An arginine on a target loop sat between the two ends of the starting binder, beside a stretch of strands rich in hydrophobic side chains. The target was an SH3b domain-containing protein from Pseudomonadota, and the binder was an 88-residue helical minibinder. All structures and binding outcomes here were computed, not measured.

Target sequence: MLAALALLAPLLVAQPARAADDAPETERVQVATPYIELRTGPGRGYPVFHVAERRQWVVIELRRTDWYRVRVEGARSAAGEAVVGWVPREQLATTLTEAGTGKSFRDLVVDDYLSRRMEMGASWGRFEKEPTLKVWGAWRLSDTLAAEVSFGQVQGLYAGSSWWSMGLTSEPWSHQRLSPHFGIGVGRFRNAPNLSLVNAEATDANQAQMQLGLRWYFTRRFVGRLDYTRTTAFIADERNTEYRAFTAGLSFFF

Starting binder: SHLEHALRYALMNIYNFIGFHAFVLSLRNIMYAERDIMKVEELSKSGSKEAKKEMKRLRKEIKRYAKNAVKYAKIARKYFKLGLALDN

Predicted starting complex, target first:
Amino acid sequence: MLAALALLAPLLVAQPARAADDAPETERVQVATPYIELRTGPGRGYPVFHVAERRQWVVIELRRTDWYRVRVEGARSAAGEAVVGWVPREQLATTLTEAGTGKSFRDLVVDDYLSRRMEMGASWGRFEKEPTLKVWGAWRLSDTLAAEVSFGQVQGLYAGSSWWSMGLTSEPWSHQRLSPHFGIGVGRFRNAPNLSLVNAEATDANQAQMQLGLRWYFTRRFVGRLDYTRTTAFIADERNTEYRAFTAGLSFFF
Amino acid sequence: SHLEHALRYALMNIYNFIGFHAFVLSLRNIMYAERDIMKVEELSKSGSKEAKKEMKRLRKEIKRYAKNAVKYAKIARKYFKLGLALDN
């Protein structure tokens, strides 16, 4: 376990170097905190020159990285010009739409992931108490739904297992960098003894899977993933056998 | 311009695929190392001379798997970094 975390750590600190210019977003939000601070530029090094107070409306014009250019409605400078400044994402996260609901301000990294449709990954961990490796590919069908195909291998003391699965995953909060998901799938499960038994034979069964997990979008293309998976194998003589797996892994979009 | 973008995208994907392949090989070595660790733990309950001899062999094998896991992880990191550099 510790060795696997050490292998992932260098990727976790890597940040893509990207200057992104988003298309202008024209949305009207109301200040719900006592105030928000408008700065002369998109960064903490730029001075605050104006404060928009509670109940004032601002129109979001443009985004640069984690900074938004906004125009304060009904406010004018001493020169009679519209008041336009830069506000950090965290201060806008507290604002309300015209409907009185919170507005989600997506991280630039998450927006990149939602525009990309294909992903591949690998995970390792435990299948019951035995070490396991899983590889998968996925195709994003919408902002919240993806099709996934996966293959797994399990190495036990007395038997090895392998399986494949195809199914769907749902990610209802896919706009967040830390995003829960769940999924279902079906496929085949094969268990082969390590030949310590005379006349032991491989078994083969249909299987259904349910998975729950957490995705961490930490760069523009790479995602960390933790999964809990329940696999039900429909063995003819035994009817059902259920397995539990916990895995951690890494994937990238392309 | 269209050709340049297509070639950069293709090269990025090649690097990421090479990195992914190495990452899978690293994880495979980790899986085998962990299996061997489980075998050593089981054998430690015996205390026999045969068990101690097999434990010594397995510990050598565990070192080899761990060494390979680190080797492939470094290769994966190298190629993932190259892919990220082309993602601009």
């Amino acid at each position: 376990m510790l060795a696997a975390l050490a292998l992932l750590a260098p990727l976790l600190v890597a940040q893509p170097a990207r200057a992104a210019d988003d298309a202008p977003e024209t949305e009207r939000v109301q200040v719900a905190t006592p105030y928000i601070e408008l700065r002369t530029g998109p960064g903490r090094g730029y001075p605050v020159f104006h404060v928009a107070e509670r109940r004032q409306w601002v129109v979001i014009e443009l985004r640069r990285t984690d900074w938004y250019r906004v125009r304060v409605e009904g406010a004018r400078s001493a020169a009679g010009e519209a008041v336009v400044g830069w506000v950090p994402r965290e201060q806008l996260a507290t604002t309300l739409t015209e409907a009185g609901t919170g507005k989600s301000f997506r991280d630039l990294v998450v927006d990149d992931y939602l525009s990309r449709r294909m992903e591949m990954g690998a995970s390792w961990g435990r299948f019951e108490k035995e070490p396991t490796l899983k590889v998968w590919g996925a195709w994003r069908l919408s902002d919240t739904l993806a099709a996934e195909v996966s293959f797994g291998q399990v190495q036990g003391l007395y038997a090895g297992s392998s399986w494949w699965s195809m199914g769907l995953t749902s990610e209802p909060w896919s706009h967040q960098r830390l995003s829960p998901h769940f999924g279902i799938g079906v496929g085949r499960f094969r268990n082969a003894p390590n030949l310590s038994l005379v006349n032991a034979e491989a078994t083969d069964a249909n299987q259904a899977q349910m998975q729950l997990g957490l995705r961490w979008y930490f760069t523009r293309r790479f995602v960390g993933r933790l999964d809990y998976t329940r696999t039900t194998a429909f063995i003819a003589d035994e009817r059902n056998t259920e397995y539990r797996a916990f895995t951690a892994g890494l994937s990238f979009f392309f | 311009s269209h050709l340049e973008h297509a070639l950069r995208y293709a090269l990025m994907n090649i690097y990421n695929f090479i990195g992914f392949h190495a990452f899978v090989l690293s994880l495979r070595n980790i899986m085998y190392a962990e299996r061997d660790i489980m075998k050593v733990e089981e054998l430690s309950k015996s205390g026999s001379k045969e068990a101690k001899k097999e434990m010594k062999r397995l510990r050598k094998e565990i070192k080899r798997y761990a060494k390979n896991a680190v080797k492939y992880a470094k290769i994966a990191r190298k190629y993932f970094k190259l892919g990220l550099a082309l993602d601009n």

That arginine, R221, met the binder's M12 and D87. Binder helix 1 lay across the strands, from target F252 and M120 to L133 and Q155.

## Step 1: Y32Q+E34Y

On helix 1, Y32 rested against target Q155, while E34 formed a salt bridge with target R126 and touched P131. Variant Y32Q+E34Y behaved as a compromised binder in the prediction. No reliable pose emerged. Tyrosine cannot replace the charge of E34, a plausible cost, though Y32Q may also have contributed.

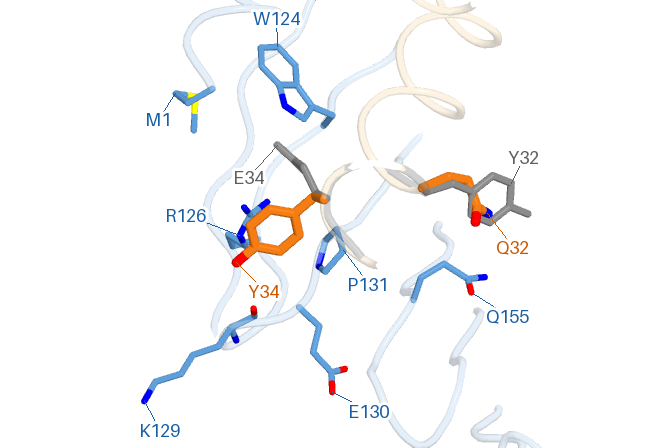
Y32Q+E34Y overlaid on the earlier pose near target R126, P131 and Q155, with old side chains gray, new ones orange and target residues blue. Only one of the repeated predictions is pictured each time, with dashes for its possible hydrogen bonds; the text goes by what most predictions agree on, which may be fewer bonds.

## Step 2: M31F

M31, on helix 1, nestled among target P131, T132, L133, Q153 and Q155. In simulations, M31F bound far less favorably than the best design so far. It could not be placed with confidence. This spot probably suits a flexible methionine better than a rigid, wider ring.

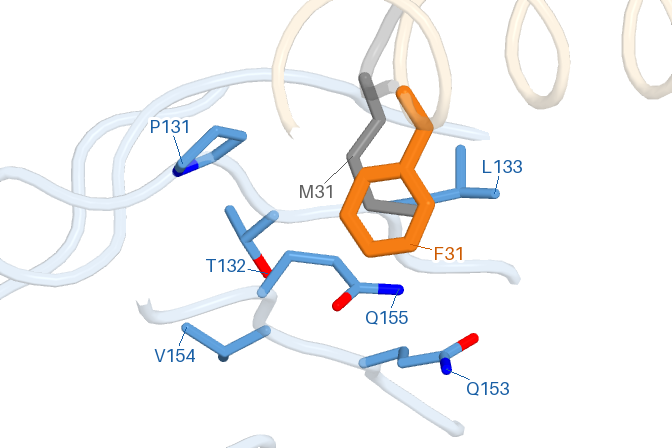
M31F among target P131, T132, L133, Q153 and Q155.

## Step 3: D87E

D87, in the binder's tail loop, paired with target R221. Note on D87E: predicted binding stayed put. The longer glutamate bridged to both R220 and R221, suggesting that either acid suited these arginines. D87 was retained.

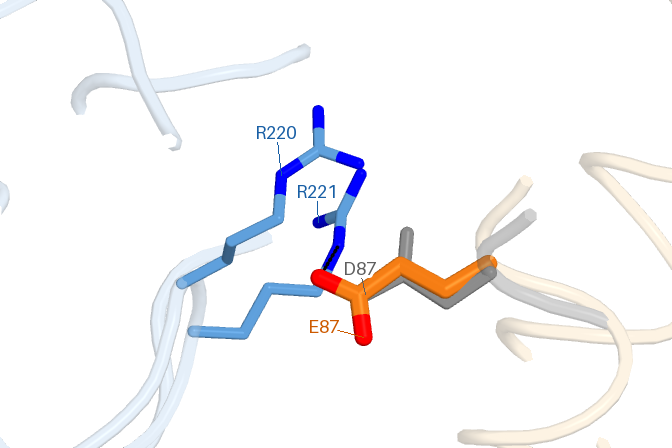
D87E beside target R220 and R221, with the old binder overlaid on the new pose.

## Step 4: F23A+R35I

On helix 1, F23 contacted target L8, A122 and L250, and R35 hydrogen-bonded to target Q155. Checked in silico, F23A+R35I looked like a downgrade. Its pose was uncertain. Alanine removes a hydrophobic ring and isoleucine has no side-chain hydrogen-bond donor, so either could have been responsible.

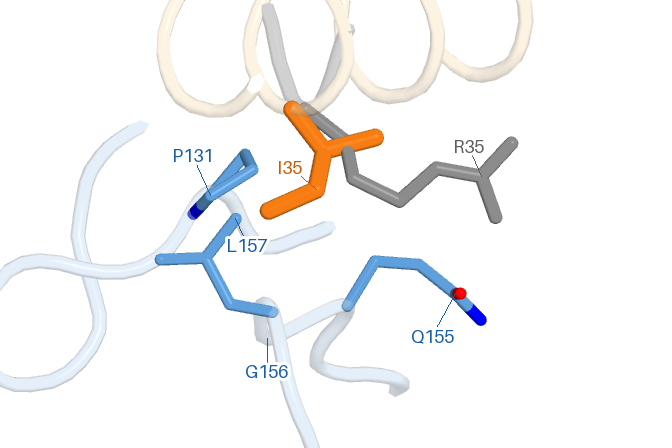
R35I overlaid on the earlier pose near target Q155, G156 and L157.

## Step 5: I30S+M38L

On helix 1, I30 grazed target A4 and W124, and M38 lay against target P131 and L157. I30S+M38L was predicted to weaken binding greatly. No dependable pose was found. Serine gives up hydrophobic surface and leucine is shorter and more branched than methionine, but their effects were not separated.

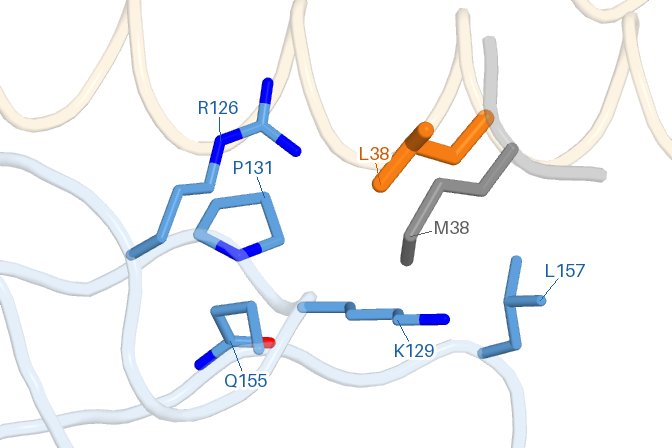
M38L near target P131, Q155 and L157.

## Step 6: L84R+N88Y

L84, on helix 2, brushed target T219, and the terminal N88 had no lasting contact. Variant L84R+N88Y behaved computationally as an equivalent of the best design so far. Neither new residue engaged the target steadily, and the binder sat differently, so the tie said little about the original site. Neither mutation was kept.

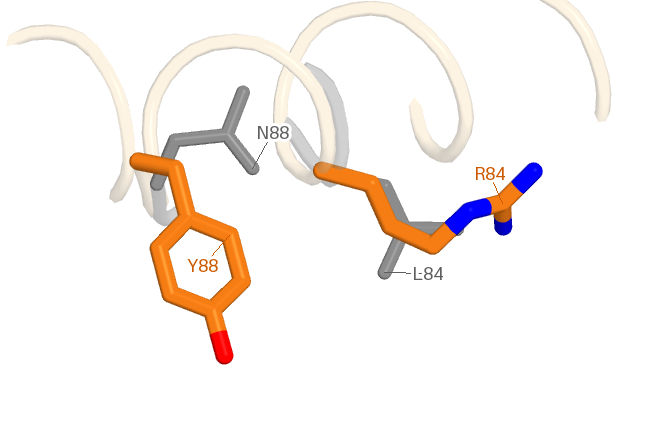
L84R+N88Y, with the old binder overlaid on the new pose and no target residue close enough to draw.

## Step 7: N16K+V24T

On helix 1, N16 touched target F252 and V24 touched target V135. In simulations, N16K+V24T bound about as favorably as the best design so far. The pose changed, leaving K16 without a steady partner and T24 against target P172. This did not show that the original site tolerated either mutation, and both were dropped.

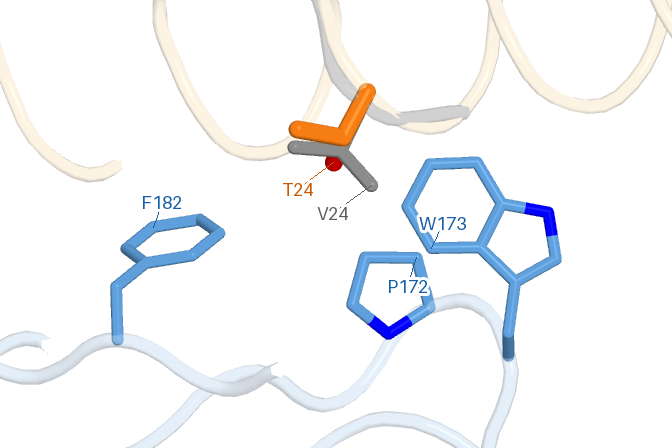
V24T near target P172, W173 and F182, with the old binder overlaid on the new pose.

## Step 8: R77A

R77, on helix 2, made no persistent target contact. Note on R77A: predicted binding went up, and the mutation was carried forward. A77 made no such contact either. Elsewhere, binder N88 gained a backbone hydrogen bond to target R220, while binder A73 and F80 lost touch with target L7 and L11, respectively. The contacts did not clearly explain the gain; removing positive charge near an arginine-bearing surface, or alanine's preference for helices, may have helped.

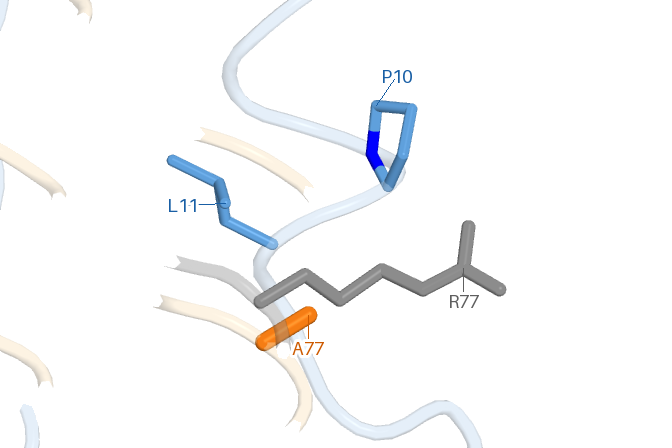
R77A near target P10 and L11.

## Step 9: E34W+D87Y

E34 on helix 1 and D87 in the tail held salt bridges to target R126 and R221, respectively. Checked in silico, E34W+D87Y looked like a severe downgrade. The complex had no trustworthy pose. Bulky neutral rings had replaced acids at opposite ends of the interface, probably costing charge pairing, though neither mutation could be blamed alone.

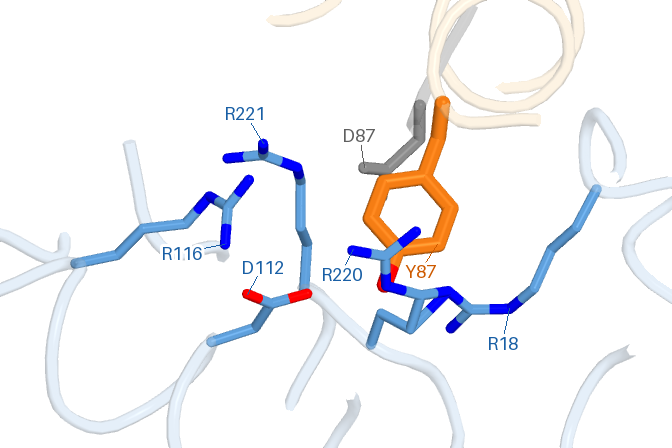
D87Y overlaid on the earlier pose near target R116, R220 and R221.

## Step 10: F20L+F80W

F20, on helix 1, covered target M120, G121, A122 and F252, while F80, on helix 2, met target F222. F20L+F80W weakened predicted binding. L20 no longer reached A122, W80 added L250, and the backbone hydrogen bond from binder N88 to target R220 disappeared. Leucine may have covered the flat glycine and alanine patch less well, or tryptophan may have crowded its neighbors.

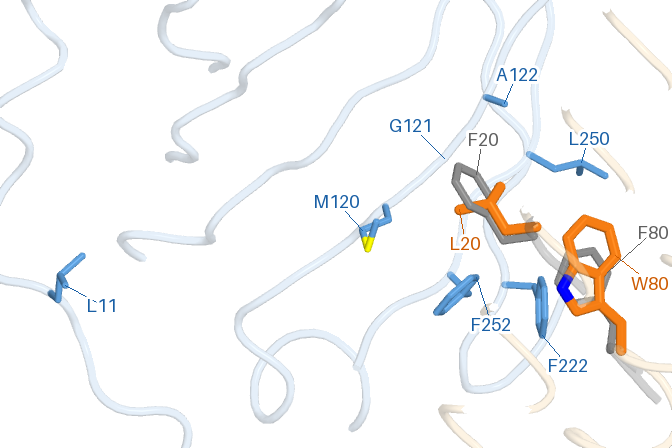
F20L+F80W near target M120, G121, A122, F222, L250 and F252.

## Step 11: Y9E+L84E

Y9, on helix 1, only skimmed target R221 and F254, and L84, on helix 2, now leaned on target F222. Variant Y9E+L84E behaved as a greatly improved binder in the prediction and became the best design so far. E9 formed a salt bridge with R221 and E84 touched target Q15, although binder N88 lost its backbone hydrogen bond to R220. Better charge matching was a likely reason, but neither glutamate was tested alone.

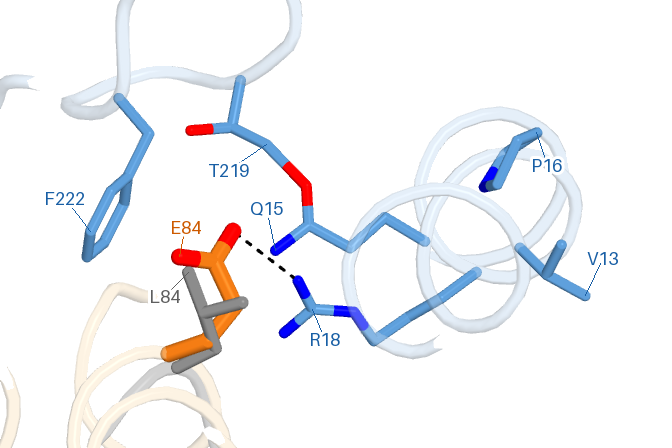
L84E near target Q15, R18, T219 and F222.

## Step 12: F23E+R35N

On helix 1, F23 still lay against target L8, A122 and L250, and R35 still hydrogen-bonded to target Q155. In simulations, F23E+R35N bound much less favorably than the best design so far. The binder moved, and neither new residue found a stable partner. A charge facing hydrophobic residues is costly, and asparagine may have been too short to reach Q155.

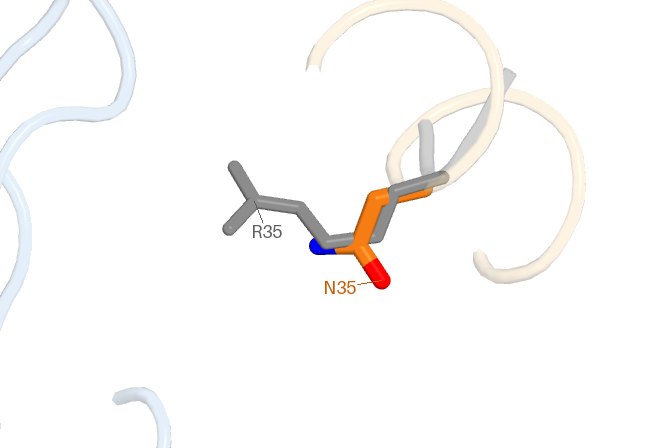
R35N, with the old binder overlaid on the new pose and no target residue close enough to draw.

## Step 13: N88Y

N88, at the tip of the tail, made only glancing contact with target R220. Note on N88Y: predicted binding held about level. As in step 6, the tyrosine had no steady partner, suggesting that this side chain mattered little. N88 stayed.

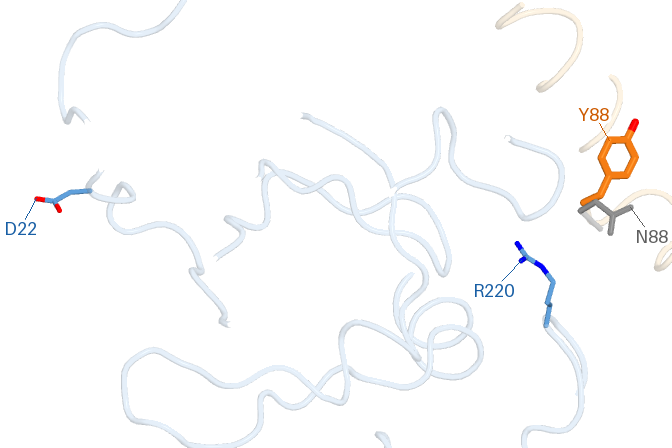
N88Y near target D22 and R220.

## Step 14: N13D+A66E

N13, on helix 1, lightly touched target R221 and F254, while A66, on helix 2, had no consistent contact. Checked in silico, N13D+A66E looked like an upgrade, and both mutations were kept. D13 formed a salt bridge with target R116, as did binder E9, whereas E66 remained unpaired. The new bridges offered the simplest explanation, though E66 could have helped through overall charge.

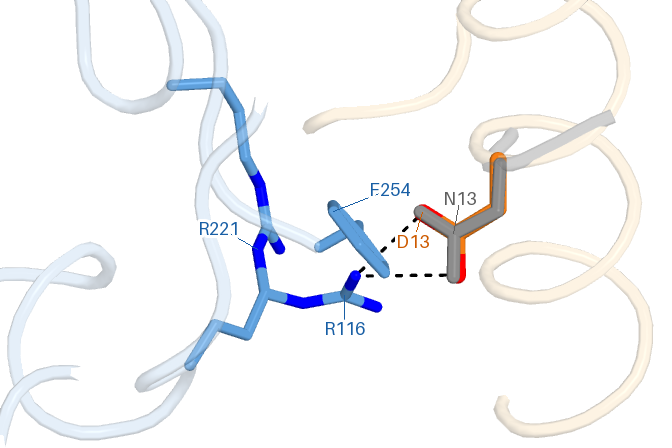
N13D beside target R116, R221 and F254.

## Step 15: R35Y

R35, on helix 1, lay along target Q155 and hydrogen-bonded to it. R35Y was predicted to weaken binding and was not kept. Y35 touched Q155 and G156 but lacked the hydrogen bond. Together with steps 4 and 12, this suggested that arginine's long reach and hydrogen bonding mattered here.

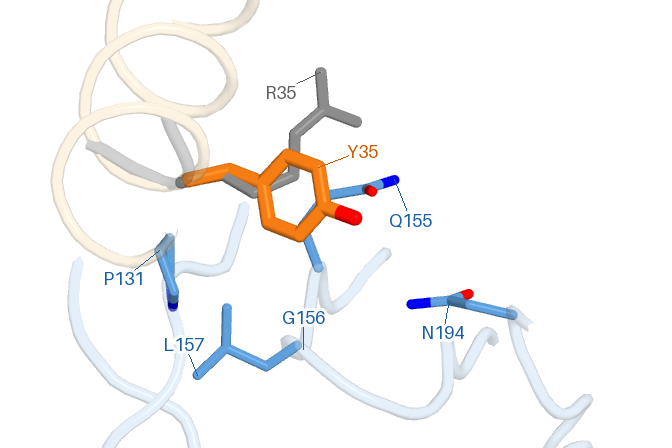
R35Y near target Q155, G156 and L157, with the old binder overlaid on the new pose.

## The resulting design

The best design overall came from step 14 and carried Y9E+N13D+A66E+R77A+L84E. It was predicted to bind far better than the start, with a confidently modelled interface.

Final binder: SHLEHALREALMDIYNFIGFHAFVLSLRNIMYAERDIMKVEELSKSGSKEAKKEMKRLRKEIKRYEKNAVKYAKIAAKYFKLGEALDN

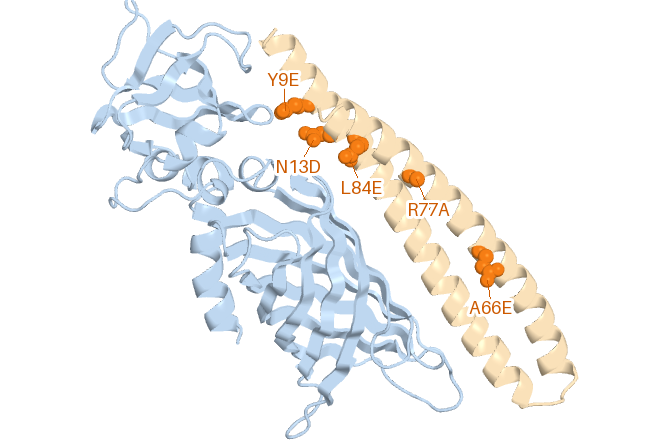
The whole final complex, with the target pale blue, the binder pale orange and the side chains that differ from the start as orange spheres.

## What the target wanted

The predictions favored a hydrophobic helix face across the target's strands, with acids at the flanking arginines. Binder F17, F20, F23, V24 and L27 covered the surface formed by target M120, A122, W124, L133, V135, L250 and F252, with binder F80 against F222 and L250. Farther along, the models preferred flexible methionine at binder position 31 and a hydrogen-bonding arginine at 35, each supported by a single mutation.

In the final model, binder E9 and D13 paired with target R116, E34 with R126, and D87 with R220 and R221; glutamate served about equally at 87. The predictions argued against aromatic rings at 31 and 35. Less directly, since these came in pairs, they disfavored rings in place of the acids at 34 and 87, a small or charged residue at 23, and the combinations I30S+M38L and F20L+F80W.